# Substitutions in a nanobody against a phosphopantetheine binding protein

The surface this nanobody covers is largely helical, a patch of isoleucine and leucine bordered by glutamates. It belongs to the target, a phosphopantetheine binding protein from Rhodobacterales. All structures and binding effects here are computed, not measured, and may be mistaken.

Target sequence: MTDYSAQIIEAICEIDETRSPGSLGPQTRFEADLGFDSGSFIELFLILEETVEGFTLGSARLAPEDFSTIQALSDFIVRRMIELRVAA

Starting nanobody: DVQLVESGGGLVHPGGSLRLSCAASGRTDSIKVMGWFRQAPGKDREFVAAIHWIGGVTYYADSVQGRFTISRDNDKNSVYLQMNSLKPEDTAVYYCAAKESVIRPRRPEEYDYWGRGTQVTVSS

The predicted pose of the binder on its target:
């Protein structure tokens, strides 16, 4: 619940099978280090919505800094999960 | 239960084009990915193309990249494969497939539903 880095790393490895989990860390940048484009981010969020129980992006406000690094995206998902629980 | 029905196969000369269709019916609400696989005589079934039902992310085998285009029509629960610049090596039975997960769209063992296939023959 408090950290989704493992699920994010697994999703990255699904998107790009040439990556190993050990090559990825909290400071890894999706665009600069991994070469993600808009299609890659769409695929990433679809995978995460399936693998992170209860998570949906929906109408959430997503700023560029929220998906800059693996840690930033994990922090965003934590905040989003809190929002989703409160809105119930 | 989901039923998949392929159509549009046939005989075509090298360099020609064909458009395959696959209509899904039944309990289609849970489908997340649809794709095309092909099997030539004496060979294993191989991945051709897939598309996410939501978001429209597409995948292609290297051997068809730039020649084949997968598309979808959500209103008709259908996917299409436009095949251009056809080669004799594209000769195969083409199978439509669908899965309830977005994970591993290229792996045939991950697909839940399969059509009966349609023959594509590229020959002079």
């Amino acid at each position: 619940m408090t950290d989704y880095s493992a699920q994010i790393i697994e999703a990255i490895c699904e998107i790009d099978e040439t990556r190993s989990p050990g090559s990825l860390g909290p400071q890894t940048r999706f665009e600069a280090d991994l070469g993600f484009d808009s299609g890659s981010f769409i695929e990433l969020f679809l995978i995460l919505e399936e693998t992170v129980e209860g998570f949906t992006l929906g109408s959430a406000r997503l700023a560029p800094e929220d998906f800059s690094t693996i840690q930033a995206l994990s922090d965003f998902i934590v905040r989003r999960m809190i929002e989703l629980r409160v809105a119930a | 239960d989901v039923q998949l029905v392929e159509s549009g196969g046939g005989l075509v000369h090298p360099g020609g084009s064909l458009r395959l269709s696959c209509a899904a019916s039944g309990r289609t609400d849970s489908i997340k990915v649809m794709g095309w696989f092909r099997q030539a005589p004496g060979k294993d079934r191989e991945f051709v193309a897939a598309i996410h039902w939501i978001g429209g992310v597409t995948y292609y085998a290297d051997s068809v990249q730039g020649r084949f285009t997968i598309s979808r029509d959500n209103d008709k629960n259908s996917v299409y494969l436009q095949m251009n610049s056809l080669k004799p090596e594209d000769t195969a039975v083409y199978y439509c497939a669908a899965k309830e997960s977005v994970i591993r769209p290229r792996r045939p063992e991950e697909y839940d539903y399969w059509g009966r296939g349609t023959q594509v023959t590229v020959s002079s």

Numbering runs sequentially along each chain, without an antibody scheme. Each variant is compared with the template, the best design so far. Substitutions are always in the binder.

## I103V

Binder Ile103, in CDR3, rests against target Ile47. Is I103V a help, a hindrance or neither for binding?

Prediction: A hindrance. The variant cannot be placed reliably on the target, so no contacts explain the result. The template stays.

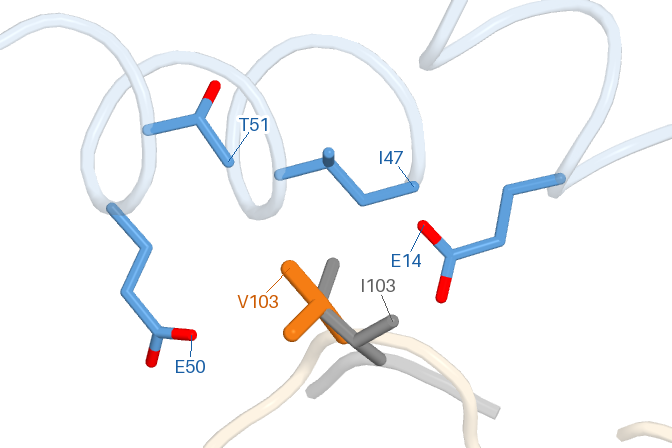
I103V near target Glu14, Ile47, Glu50 and Thr51, with the old side chain gray, the new one orange and target residues blue. The close-ups each come from a single predicted structure, whose polar contacts are dashed; some don't hold up in repeat predictions, and the text doesn't count them.

## K32H

Binder Lys32, in CDR1, forms a salt bridge with target Glu50. Would K32H be an upgrade?

Prediction: No, a large downgrade. The binding arrangement is uncertain, but histidine, shorter and mostly neutral, probably cannot sustain that bridge. Lys32 stays.

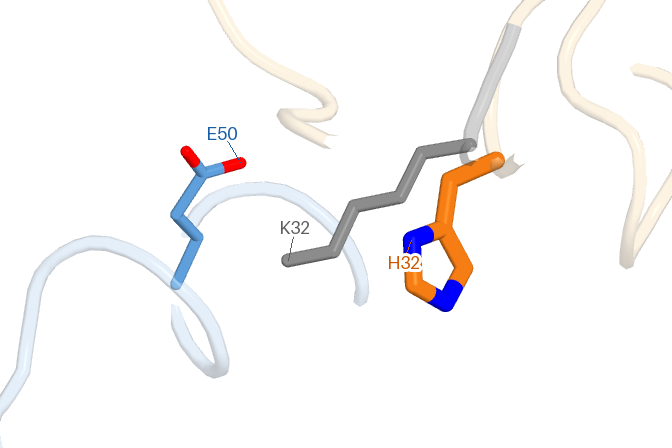
K32H beside target Glu50.

## V57E

Binder Val57, in CDR2, lies against target Ile42 and Glu43. Is binding gained or reduced with V57E?

Prediction: Greatly reduced. No dependable model of the complex emerges. A carboxylate plausibly suits neither greasy Ile42 nor like-charged Glu43, and Val57 is kept.

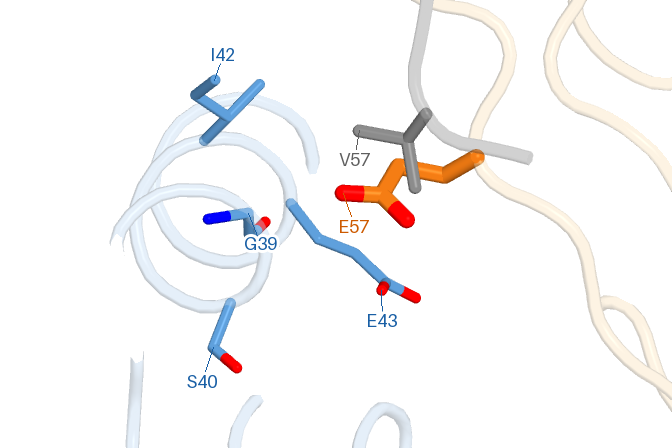
V57E near target Gly39, Ser40, Ile42 and Glu43.

## G55F

Binder Gly55, in CDR2, only grazes target Ile42. How should G55F rank against the template?

Prediction: Below it. The variant's placement is unclear, though the loop may need glycine's small size or backbone freedom. Gly55 remains.

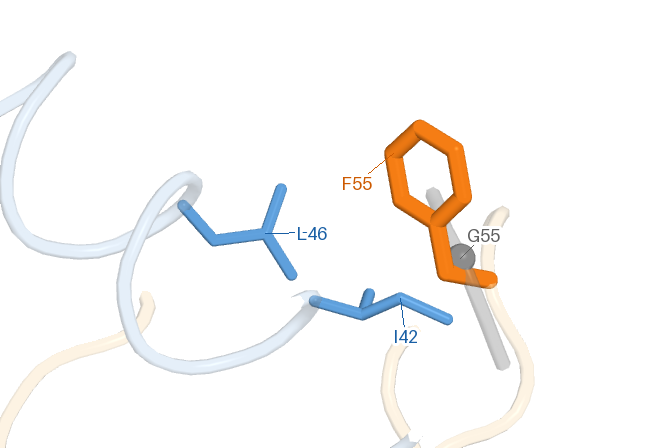
G55F near target Ile42 and Leu46.

## Y59K

Binder Tyr59, in CDR2, leans on target Glu43 and hydrogen bonds to it. If Y59K were the only change, would binding remain the same?

Prediction: No, it would increase greatly. Lys59 still lies against Glu43, now forms a salt bridge with it, and hydrogen bonds to the backbone of target Ile15. Binder His52, Val57 and Val102 gain contact with target Glu43, Gly39 and Leu46, respectively. A flexible, positive side chain likely suits this acidic spot better than a neutral ring. Y59K joins the template.

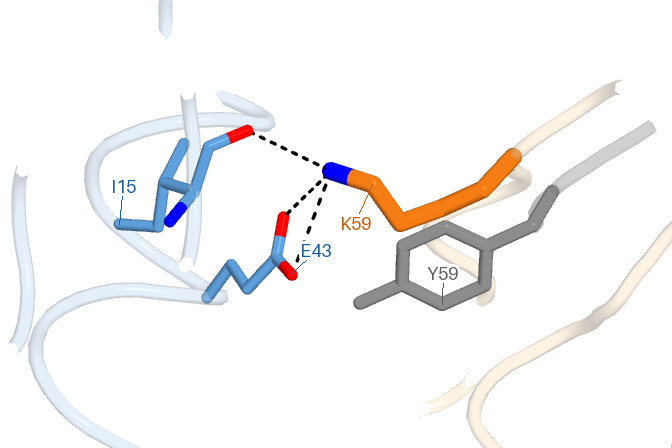
Y59K with target Ile15 and Glu43.

## G55I

Binder Gly55 still makes only glancing contact with target Ile42. Would the nanobody bind better or worse after G55I?

Prediction: Worse. Ile55 nestles against target Ile42 and Leu46, but binder Val57 loses target Gly39, and binder Arg104 no longer rests on target Glu14. As with phenylalanine, added bulk may disturb the loop's fit. Glycine is retained.

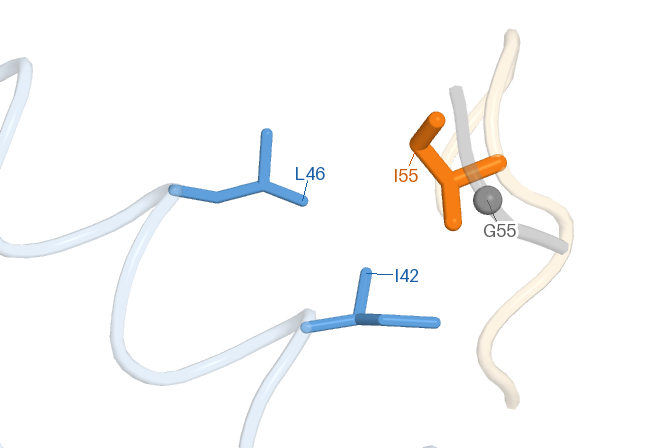
G55I with target Ile42 and Leu46.

## S101L

Binder Ser101, in CDR3, hydrogen bonds to target Glu50. Does S101L help binding, hinder it or neither?

Prediction: It hinders. Leu101 touches Glu50 without the hydrogen bond, and binder Lys32 loses its salt bridge to that glutamate. A nonpolar side chain seems to displace the carboxylate's polar partners. Ser101 stays.

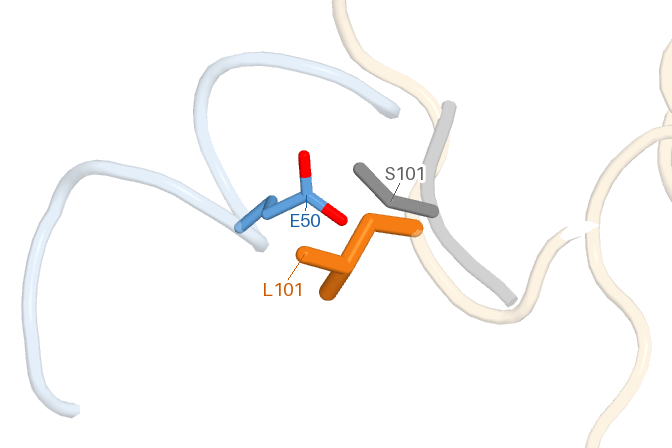
S101L beside target Glu50.

## S101Y

Suppose S101Y replaces that same serine, with its hydrogen bond to target Glu50. Is that an upgrade?

Prediction: No, a steep downgrade. Tyr101 lies against Glu50, and the bridge from binder Lys32 again disappears, as does the packing of binder Arg104 on target Glu14. Tyrosine's hydroxyl does not stand in for serine's, suggesting that small size matters too. The template is unchanged.

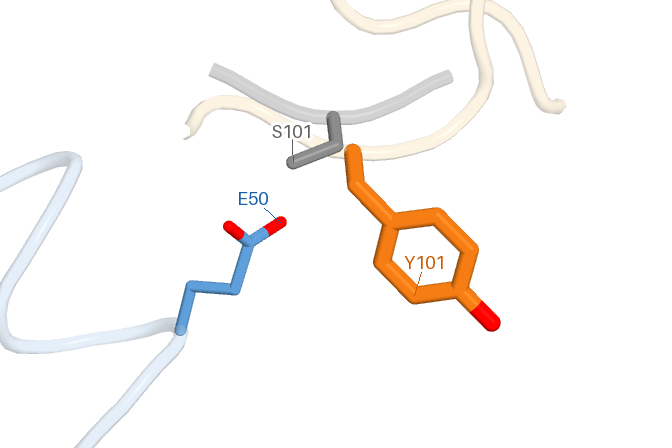
S101Y beside target Glu50.

## V102S

Binder Val102, in CDR3, touches target Leu46, Ile47 and Glu50, and has a backbone hydrogen bond to Glu50. Is binding gained or reduced with V102S?

Prediction: Neither; it is about the same. Ser102 keeps the Leu46 contact and the backbone bond, gives up Ile47, and adds a hydrogen bond to Glu50. The polar gain may offset packing lost here and elsewhere. Val102 is kept.

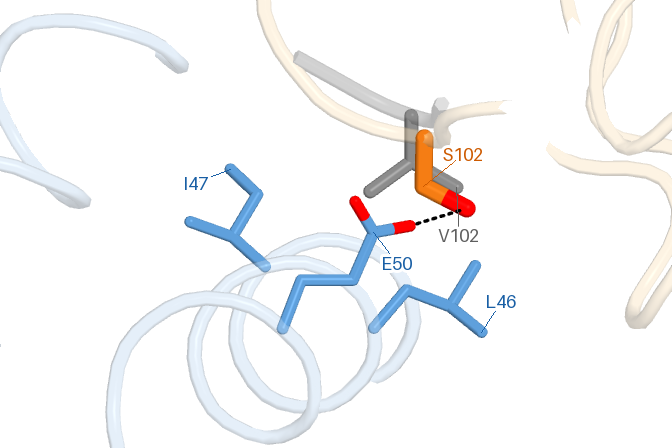
V102S with target Leu46, Ile47 and Glu50.

## V102L

V102L enlarges the same valine, seated against target Leu46, Ile47 and Glu50. Where should this variant rank?

Prediction: Far below the template. Leu102 retains Leu46, Ile47 and the backbone bond, but binder Val57 loses target Gly39 and Ile42, and binder Lys59 stops resting on target Glu43. Since serine is tolerated, the larger leucine may be levering CDR2 away. Valine stays.

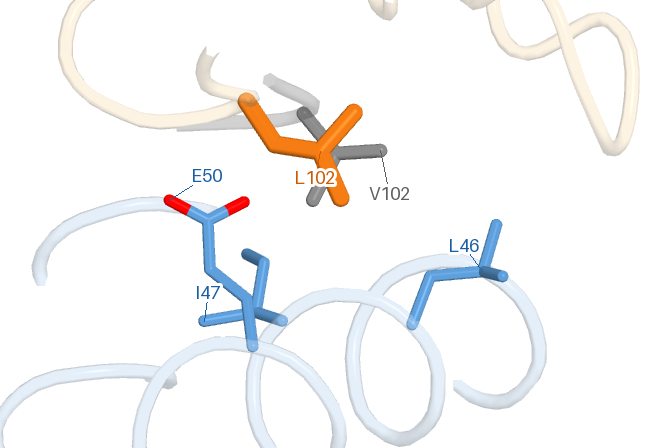
V102L with target Leu46, Ile47 and Glu50.

## I103V with Lys59 present

Binder Ile103 still sits on target Ile47. If I103V were the only difference from the current template, would binding remain the same?

Prediction: Yes, roughly. Val103 keeps the Ile47 contact. Binder Arg106 gains a hydrogen bond to the backbone of target Glu14, while binder Arg104 loses its packing there. The same substitution hurt earlier, so Lys59 perhaps steadies the interface enough to absorb it. It is not carried forward.

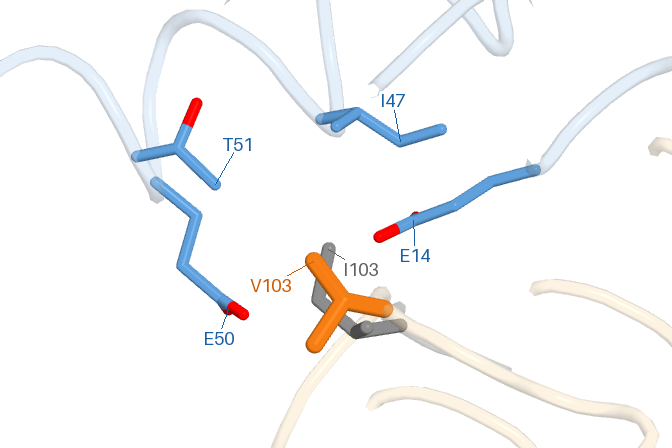
I103V near target Glu14, Ile47, Glu50 and Thr51.

## R104K

Binder Arg104, in CDR3, lies against target Glu14 and has a backbone hydrogen bond with it. Is binding better or worse after R104K?

Prediction: Neither; it should be similar. Lys104 preserves both interactions, so either long, positive side chain seems to serve. Arg104 remains.

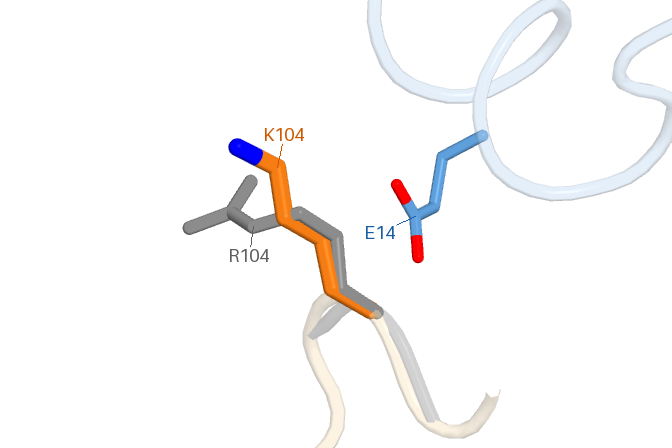
R104K beside target Glu14.

## P105I

Binder Pro105, in CDR3, just brushes target Glu14. What is the verdict on P105I: help, hindrance or neither?

Prediction: A help. Ile105 makes a backbone hydrogen bond with Glu14, and binder Arg106 bonds to the backbone of target Glu14 and Ile15. Binder Ile54 reaches target Leu46, although binder Arg104 loses its packing on Glu14. Removing proline frees a backbone NH and loosens the loop, which may matter more than isoleucine itself. P105I enters the template.

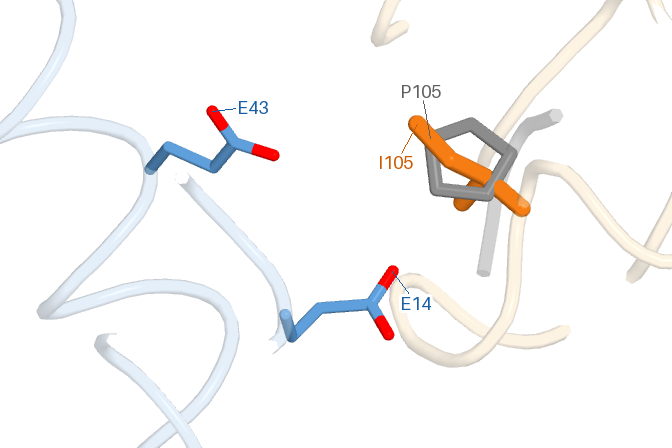
P105I near target Glu14 and Glu43.

## I103R

Suppose I103R replaces binder Ile103, which rests on target Ile47. Would that be an upgrade?

Prediction: Yes, an upgrade. Arg103 leaves Ile47, forms salt bridges with target Glu10 and Glu14, and lies against Glu14 and Thr51. Binder Arg104 also bridges to Glu14. Binder Ile105 loses its backbone bond and binder Arg106 its bridge to target Glu17, but reaching the acidic pair apparently outweighs this. I103R is carried forward.

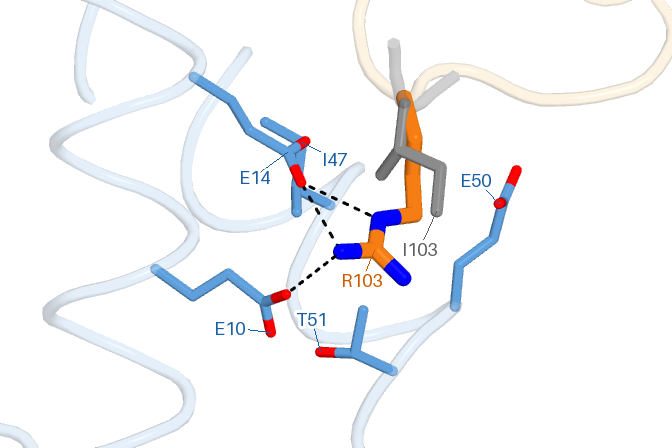
I103R among target Glu10, Glu14, Ile47, Glu50 and Thr51.

## R103N

Binder Arg103 now pairs with target Glu10 and Glu14 and touches Thr51. Is binding gained or reduced with R103N?

Prediction: Sharply reduced. Asn103 makes only a backbone hydrogen bond with target Glu50, while binder Lys32 and Ser101 lose their bonds to that residue. Asparagine probably fails because it offers neither arginine's charge and reach nor the greasy surface of isoleucine or valine. Arg103 stays.

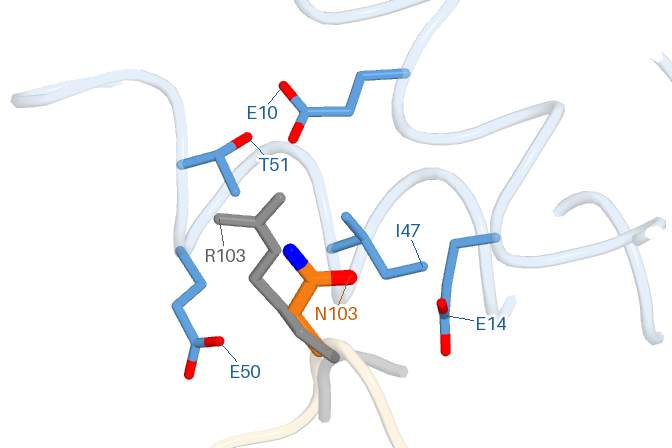
R103N among target Glu10, Glu14, Ile47, Glu50 and Thr51.

## K59Y

Binder Lys59 bridges to target Glu43 and bonds to the backbone of target Ile15. How should K59Y rank against the template?

Prediction: Far below it. Tyr59 merely leans on Glu43, and binder His52, Ile54 and Val57 all lose contacts. Binder Arg106 picks up a bridge to Glu43, evidently without compensating. This reversal supports a role for lysine in seating CDR2, and Lys59 is kept.

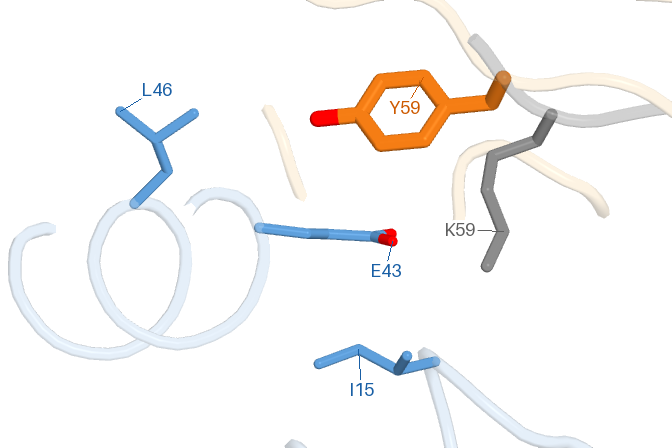
K59Y with target Ile15, Glu43 and Leu46.

## Y59K/I103R/P105I

The best design carries Y59K/I103R/P105I. It is predicted to bind far better than the starting nanobody, with a confidently modelled interface.

Final nanobody: DVQLVESGGGLVHPGGSLRLSCAASGRTDSIKVMGWFRQAPGKDREFVAAIHWIGGVTKYADSVQGRFTISRDNDKNSVYLQMNSLKPEDTAVYYCAAKESVRRIRRPEEYDYWGRGTQVTVSS

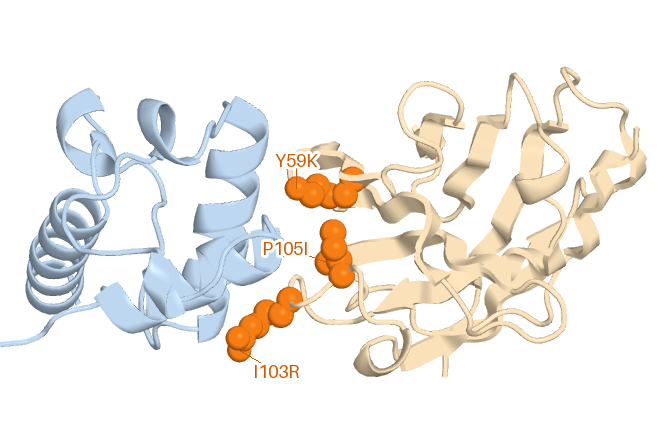
The final complex, with the target pale blue, the binder pale orange and the side chains that differ from the start as orange spheres.

## What does this target want from a binder?

The predictions favor long, positive side chains facing the target's glutamates: binder Lys32 at Glu50, Lys59 at Glu43, Arg103 at Glu10 and Glu14, and arginine or lysine at 104 beside Glu14. Binder Arg106 and Arg107 also meet target Glu17 in the final model, though neither is varied.

Against the hydrophobic patch of target Ile42, Leu46 and Ile47, they favor modest side chains, with valine at binder position 57 and valine or serine at 102. They also prefer glycine at 55, a small hydrogen-bonding serine at 101, and isoleucine over proline at 105.

The changes they disfavor are added bulk at binder positions 55, 101 and 102, an acid at 57, and loss of the positive charge at 32, 59 or 103.